The target is NAD(P)H-quinone oxidoreductase subunit I, chloroplastic, from the Terrabacteria group.

Target sequence: MAKVTINEDACKGCGLCTTACPKGIVKIAEERLNVKGFRPAEVVDMDKCIGCAFCATICPDAVIKVEK

Starting antibody Fv, numbered sequentially along each chain: VH: EVQLLESGGGLVQPGGSLRLSCAASGFTFSNYRMSWVRQAPGKGLEWVSSIKRNDILTYYADSVKGRFTISRDNSKNTLYLQMNSLRAEDTAVYYCARTLRGDGQDEDDTPVWGQGTTVTVSS VL: QAVLTQPASLSASPGASASLTCTLRSGINVGVSIVYWYQQKPGSPPQYLLRYFSDSDKQQGSGVPSRFSGSKDASANAGILLISGLQSEDEADYYCMIEQVVYLVFGGGTKLTVL

Folding the sequences together gives this model.
Amino acid sequence: MAKVTINEDACKGCGLCTTACPKGIVKIAEERLNVKGFRPAEVVDMDKCIGCAFCATICPDAVIKVEK
Amino acid sequence: EVQLLESGGGLVQPGGSLRLSCAASGFTFSNYRMSWVRQAPGKGLEWVSSIKRNDILTYYADSVKGRFTISRDNSKNTLYLQMNSLRAEDTAVYYCARTLRGDGQDEDDTPVWGQGTTVTVSS
Amino acid sequence: QAVLTQPASLSASPGASASLTCTLRSGINVGVSIVYWYQQKPGSPPQYLLRYFSDSDKQQGSGVPSRFSGSKDASANAGILLISGLQSEDEADYYCMIEQVVYLVFGGGTKLTVL
Repeated sequence: MAKVTINEDACKGCGLCTTACPKGIVKIAEERLNVKGFRPAEVVDMDKCIGCAFCATICPDAVIKVEK
Repeated sequence: EVQLLESGGGLVQPGGSLRLSCAASGFTFSNYRMSWVRQAPGKGLEWVSSIKRNDILTYYADSVKGRFTISRDNSKNTLYLQMNSLRAEDTAVYYCARTLRGDGQDEDDTPVWGQGTTVTVSS
Repeated sequence: QAVLTQPASLSASPGASASLTCTLRSGINVGVSIVYWYQQKPGSPPQYLLRYFSDSDKQQGSGVPSRFSGSKDASANAGILLISGLQSEDEADYYCMIEQVVYLVFGGGTKLTVL
């Protein structure tokens, strides 16, 4: 079972990871803010993750870790 | 029921410009990622460009980056490809495609292709 | 090296089966790839056949006969399109496709001849 961990406090909410997910399960939080005032990335349905790591690959802040 | 209809192809000289359009119907256009895919005569399929649900997040093949611009008008259910500085190697049939998985909830993610529009770049 | 490699041609008899392969380049693992398959007949646009990630995560295109199926050969790092009970209308070009981050990547296509 694949697992995605996002360091939300370091995420600047750029949204690039949402464009890379082939399952459409990576989103930017609608209203929640991290400690720096950004809307962080989140995974909305982990059971659908295929472990491709595309979200981690595209992240410019390197805040996403994918474990298979 | 889901349909994509391309238009705007034609004959153009090298260095010229052309704007392709793709009219979409039968689905909620604003919920889907859209792509342009081309096929040169006697050749295979080549991805050209993709656009997310809005016109801000756009991606291009290296062969067209800086020359082509993908855009969309969700109020008109229309996808566009502005092609500038055209070269002979851009000669192809251009397909509008819903080939990326949608990022809307409970949306049908079946790929759909248009009929294509032909672009010929020749002196 | 091409990202996706398909044999240029394949022939099989009516009623037989054809196994079309789509081999991924070293460094791209088929086990974490969704493999899409398209059929294209002369003068027509490509048409979606199916996609395959696993037996529990796959999709048959609307109106696509059940004799078309997808699978993977992990040892060959390849996606596979199986067409059983071949019919003359199955004669076409077949393309595989995968997503790589934000890119779509197509194989070179296989021309299937039914003789």

Every structure and binding outcome here comes from prediction, and none from measurement.

Swap in arginine in place of heavy-chain Tyr59 and phenylalanine in place of heavy-chain Asp103, and the antibody is predicted to bind much like the starting design. Position 59, in CDR-H2, trades a graze of target Leu16 and Thr19 for one of target Ile58. In CDR-H3, Asp103's backbone hydrogen bond to target Lys27 gives way to faint contact with that lysine and Thr19. Neither new side chain finds much to hold, and the start remains the incumbent.

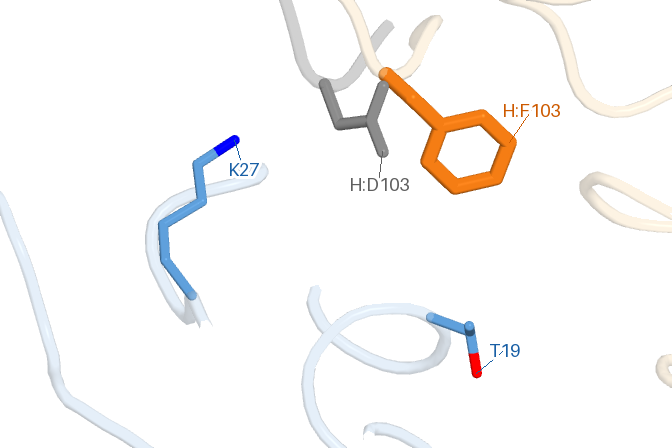
Phenylalanine (orange) in place of heavy-chain Asp103 (gray), with target Thr19 and Lys27 (blue). Here and below, any dashes link polar atoms that lie close in one sampled model; the description keeps to bonds found in a majority of the models.

Histidine in place of heavy-chain Arg33 is likely to benefit binding. This CDR-H1 position gives up a hydrogen bond to the backbone of target Thr19 and now only brushes it, while light-chain Val102 comes to rest on target Ala20. Perhaps the shorter side chain lets that target helix sit more comfortably. This mutant becomes the incumbent.

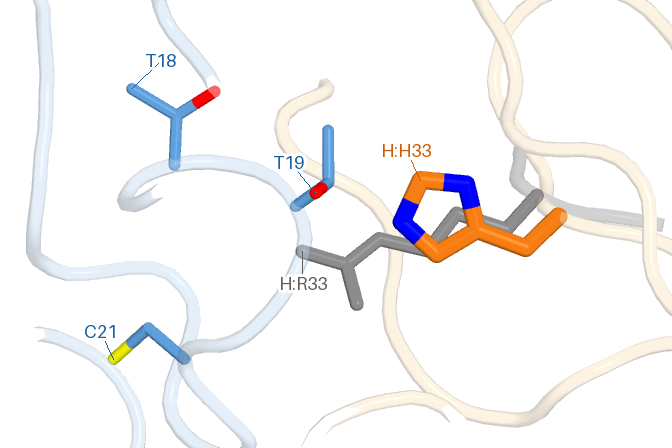
Histidine in place of heavy-chain Arg33, with target Thr18, Thr19 and Cys21.

Once we put isoleucine in place of heavy-chain Asp103 and proline in place of light-chain Val101, the modelled interaction is about as strong as before. Ile103 loses the backbone hydrogen bond to target Lys27. Pro101, in CDR-L3, keeps target Phe54 and Thr57 but releases Ile58. Light-chain Val102 leaves target Ala20, while heavy-chain His33 packs against target Thr19 and hydrogen-bonds to its backbone. Gains and losses may cancel, and neither mutation is kept.

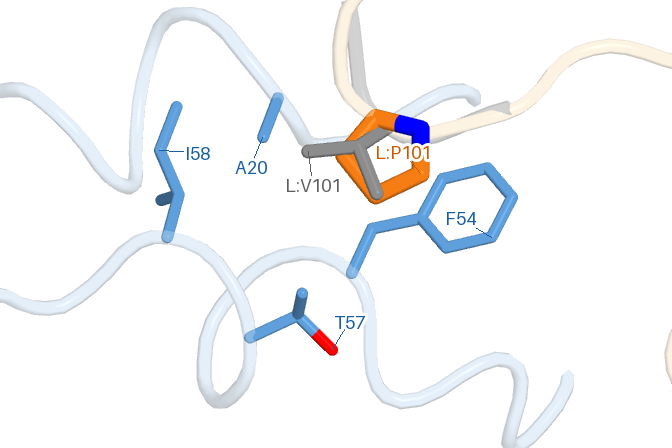
Proline in place of light-chain Val101, with target Ala20, Phe54, Thr57 and Ile58.

For histidine in place of heavy-chain Asp103 with isoleucine in place of light-chain Val32, the predicted change in binding is a decrease. His103 looks respectable, lying against target Lys27 and hydrogen-bonding to the backbone of Val26. In CDR-L1, however, Val32 covers target Gly51, Cys52 and Lys68, whereas isoleucine holds only Cys52. The extra bulk may fit that loop poorly, though either mutation could be responsible. The incumbent stays.

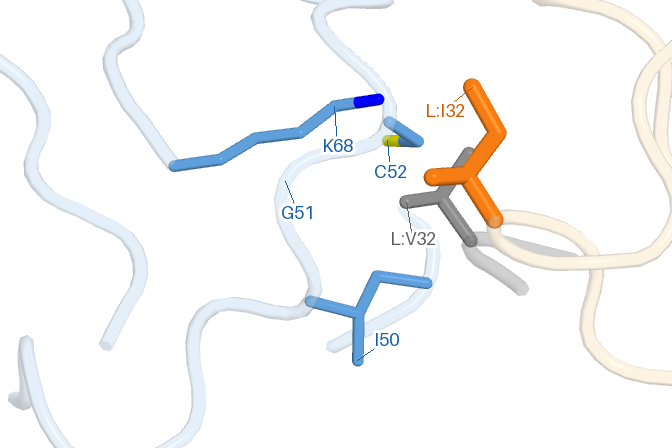
Isoleucine in place of light-chain Val32, with target Ile50, Gly51, Cys52 and Lys68.

Put proline in place of light-chain Val101 on its own, and predicted binding ends up level with the incumbent's. Again the ring keeps target Phe54 and Thr57 without Ile58, and light-chain Val102 slips off target Ala20. Those lost contacts seem affordable, but the mutant is not adopted.

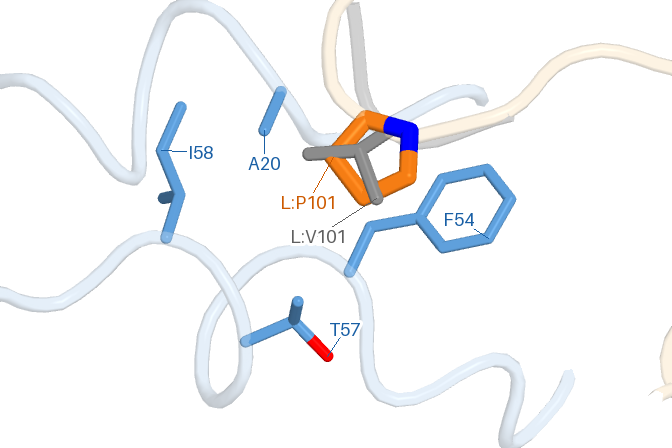
Proline in place of light-chain Val101, beside target Ala20, Phe54, Thr57 and Ile58.

Isoleucine in place of light-chain Val102 is expected to be neutral for binding. The larger CDR-L3 side chain leaves target Ala20 and merely skims Ile58. The incumbent stands, and the alanine contact looks unlikely to be the whole explanation for the gain from heavy-chain His33.

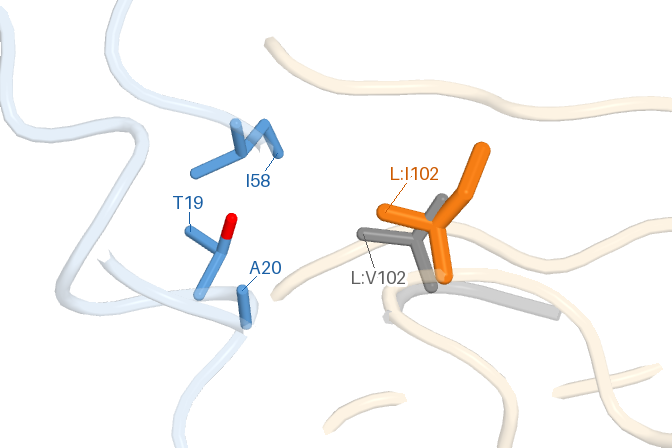
Isoleucine in place of light-chain Val102, with target Thr19, Ala20 and Ile58.

With aspartate in place of heavy-chain Gly104 and proline in place of light-chain Val101, the computed interaction is strengthened. The CDR-H3 glycine has no consistent partner, whereas aspartate lightly touches target Gly24 and Lys27, and neighbouring heavy-chain Gln105 settles on Gly24. Proline brings its familiar loss of packing at target Ile58 and Ala20. Since proline alone is neutral, the gain probably depends on aspartate, which may restrain the loop or complement the lysine's charge. Both mutations enter the incumbent.

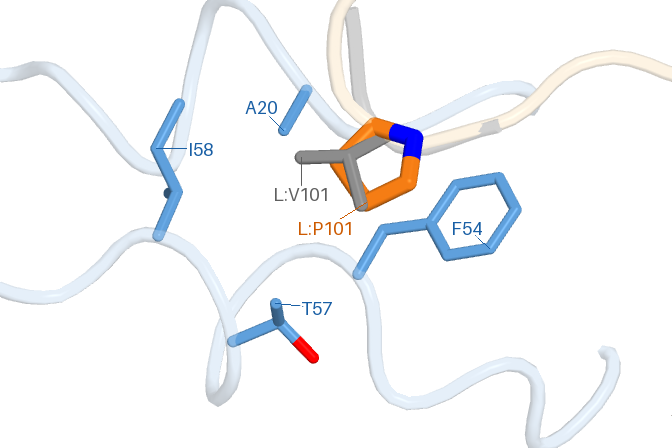
Proline in place of light-chain Val101, near target Ala20, Phe54, Thr57 and Ile58.

The prediction for threonine in place of light-chain Val32 is essentially no change in binding. Threonine retains target Gly51 and Lys68 while letting go of Cys52. It has nearly valine's shape, so size may matter more here than strict hydrophobicity. Valine stays.

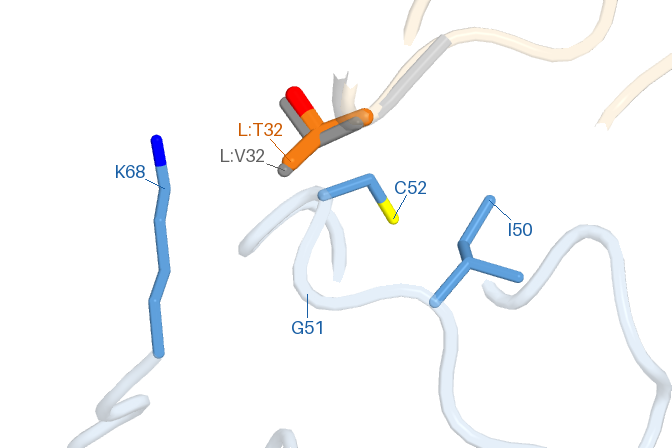
Threonine in place of light-chain Val32, with target Ile50, Gly51, Cys52 and Lys68.

Swap in valine in place of light-chain Phe53 and phenylalanine in place of light-chain Gln100, and modelled affinity ends up about the same. Val53, in CDR-L2, still rests on target Ile50, and Phe100 turns a glancing CDR-L3 contact with target Phe54 into real packing. Elsewhere in the light chain, Ile34 gains target Pro22, Pro101 exchanges target Thr57 for Ala20, and Arg51 comes near target Lys23. Repulsion between those positive charges may offset the added packing. Neither mutation is retained.

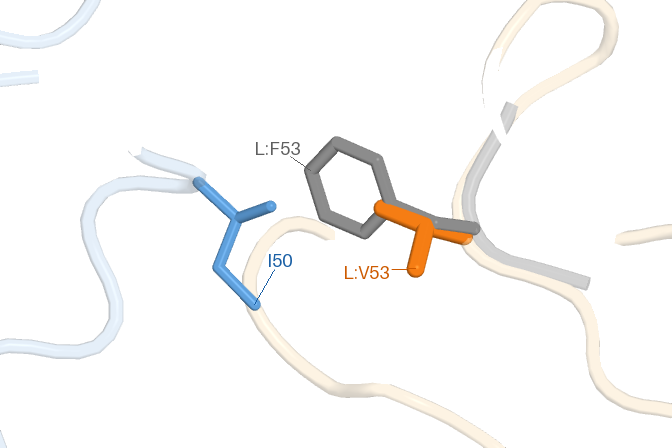
Valine in place of light-chain Phe53, with target Ile50.

Tyrosine in place of heavy-chain Arg101, together with tryptophan in place of light-chain Pro101, is predicted to be severely detrimental to binding. In the incumbent, this CDR-H3 arginine hydrogen-bonds to the backbone of target Pro22 and lies against Lys23. Tyrosine covers both residues and Gly24 but lacks the bond. Tryptophan adds target Ile58 to Phe54 and Thr57. Meanwhile heavy-chain Leu57 loses target Leu16, and heavy-chain Gln105 loses target Gly24. One or both rings may pry other parts of the interface apart, and the mutant is set aside.

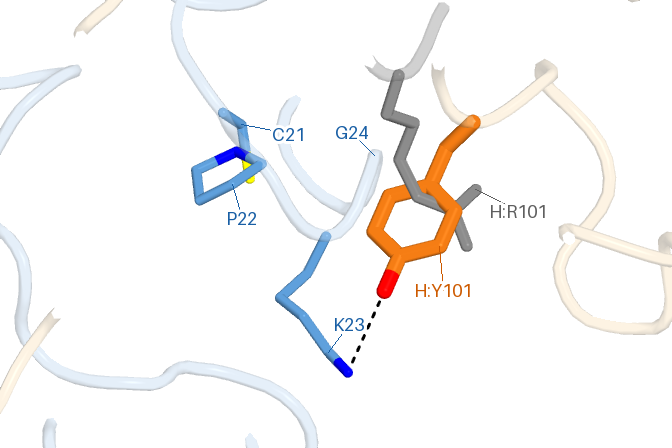
Tyrosine in place of heavy-chain Arg101, with target Cys21, Pro22, Lys23 and Gly24.

Once the light chain has asparagine in place of Gln100 and valine in place of Pro101, the predicted interaction is undermined. Asparagine grazes target Phe54 just as glutamine does, and valine regains target Ile58, so the contacts do not explain the decline. The earlier tie between valine and proline casts some suspicion on asparagine, but it is not tested alone. The incumbent holds.

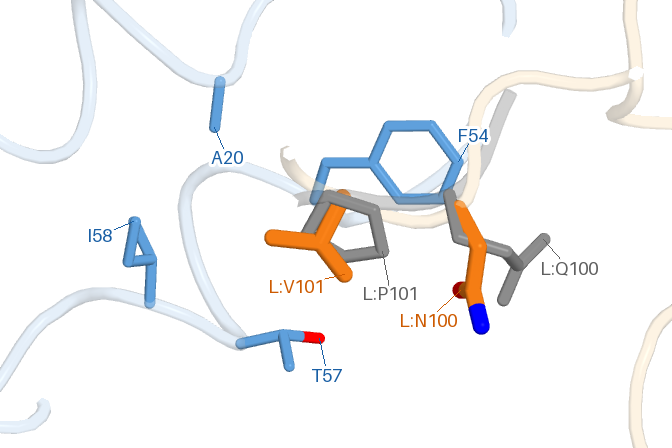
Valine in place of light-chain Pro101 and asparagine in place of light-chain Gln100, with target Ala20, Phe54, Thr57 and Ile58.

For leucine in place of both heavy-chain Asn54 and light-chain Glu99, the computed change in binding is an increase. Leu54 packs from CDR-H2 onto target Thr19, where asparagine makes no lasting contact. Leu99, in CDR-L3, only skirts target Pro22 and Phe54, as glutamate does, but heavy-chain Leu100 and light-chain Ile34 now close on that proline. The new packing, the removal of a charge beside a nonpolar patch, or both could account for the gain. The pair is carried forward.

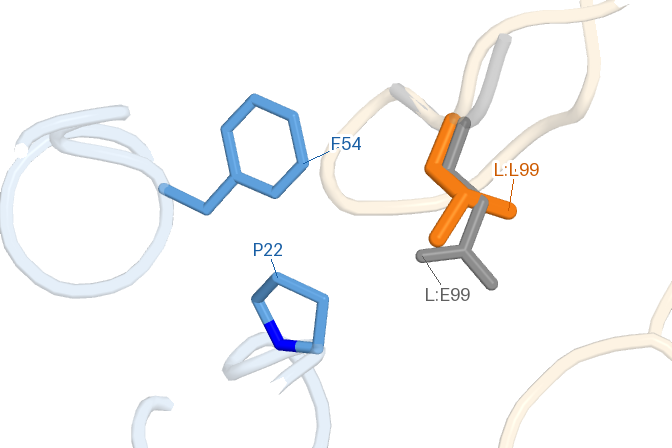
Leucine in place of light-chain Glu99, with target Pro22 and Phe54.

Put proline in place of heavy-chain Gln105, and the antibody is expected to bind about as well as the incumbent. Glutamine now makes a backbone-to-backbone hydrogen bond with target Gly24 and leans on Ile25. Proline, which has no amide hydrogen, loses the bond but packs against both residues, apparently a fair exchange. Glutamine stays.

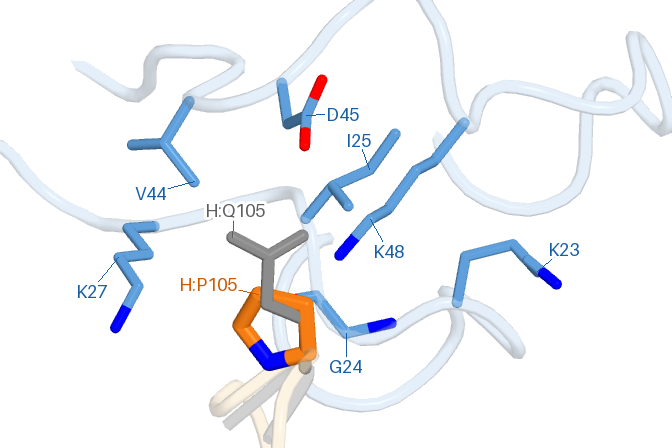
Proline in place of heavy-chain Gln105, with target residues including Gly24 and Ile25.

Serine in place of light-chain Asp57 is predicted to be highly detrimental to binding. This CDR-L2 aspartate forms a salt bridge with target Lys23, which the short, neutral serine hardly reaches. The antibody shifts on the target, and heavy-chain Leu100 and light-chain Ile34 both lose target Pro22. That so much follows from one mutation suggests the salt bridge anchors the surrounding packing. Aspartate is kept.

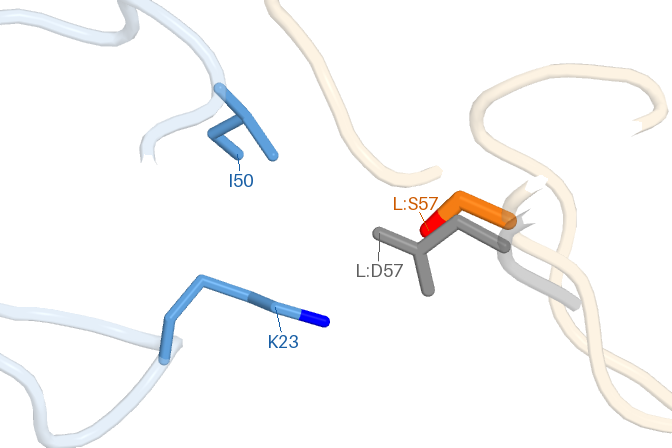
Serine in place of light-chain Asp57, with target Lys23 and Ile50.

Once the heavy chain has isoleucine in place of Asp103 and aspartate in place of Gln105, the modelled interaction is weakened. Ile103 here preserves the backbone hydrogen bond to target Lys27. Asp105 abandons target Gly24 and Ile25 for a salt bridge with Lys48, close to the like charge of target Asp45. Heavy-chain Leu54 also loses target Thr19, and light-chain Ile34 loses target Pro22. The new bridge may not repay the repulsion and lost packing, though the two mutations are not separated. Neither is adopted.

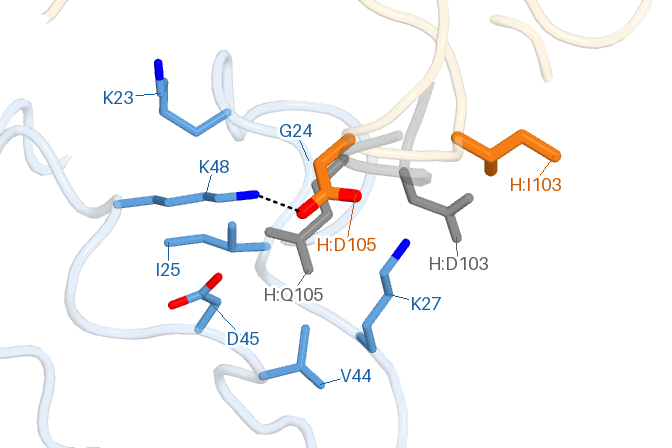
Aspartate in place of heavy-chain Gln105 and isoleucine in place of heavy-chain Asp103, with target residues including Gly24, Ile25, Lys27, Asp45 and Lys48.

The best design of the series carries heavy-chain His33, Leu54 and Asp104 with light-chain Leu99 and Pro101. It is predicted to bind far better than the start, with moderate confidence in the modelled interface.

Its sequence: VH: EVQLLESGGGLVQPGGSLRLSCAASGFTFSNYHMSWVRQAPGKGLEWVSSIKRLDILTYYADSVKGRFTISRDNSKNTLYLQMNSLRAEDTAVYYCARTLRGDDQDEDDTPVWGQGTTVTVSS VL: QAVLTQPASLSASPGASASLTCTLRSGINVGVSIVYWYQQKPGSPPQYLLRYFSDSDKQQGSGVPSRFSGSKDASANAGILLISGLQSEDEADYYCMILQPVYLVFGGGTKLTVL

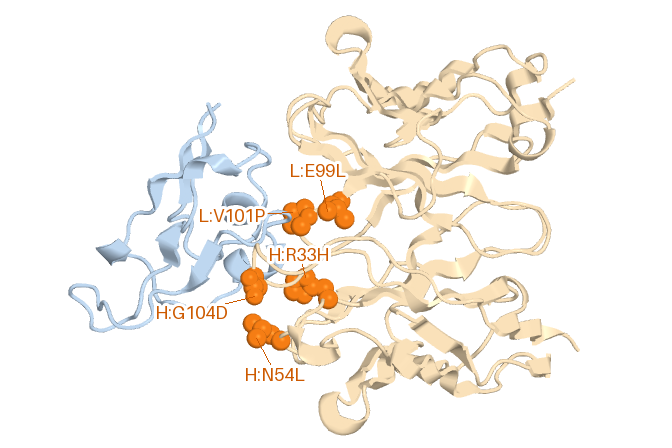
The whole final complex, with the target pale blue, the antibody pale orange and side chains that differ from the start as orange spheres.

The predictions favor a binder that holds the target's Pro22 to Ile25 loop with both charge and packing. That means aspartate at light-chain 57 facing target Lys23, and nonpolar heavy-chain Leu100 and light-chain Ile34 around target Pro22. In CDR-H3, Arg101 lies along target Lys23, glutamine or proline at 105 covers target Gly24 and Ile25, Asp103 makes a backbone hydrogen bond to target Lys27, and aspartate appears preferable to glycine at 104. On the preceding helix, target Thr19 takes backbone hydrogen bonds from heavy-chain His33 and Lys52 and packing from Leu54, while heavy-chain Arg53 bonds to target Thr18 and heavy-chain Leu57 covers target Leu16.

From target Ile50 to Ile58, the predictions are satisfied by modest, mostly nonpolar light-chain residues: valine or threonine at 32, phenylalanine or possibly valine at 53, proline or possibly valine at 101, and valine or isoleucine at 102. They argue most clearly against removing the charge opposite target Lys23. More tentatively, since these mutations come in pairs, they discourage extra bulk at light-chain 32, asparagine at light-chain 100, large aromatics at position 101 of either chain, and an acid at heavy-chain 105 near target Asp45.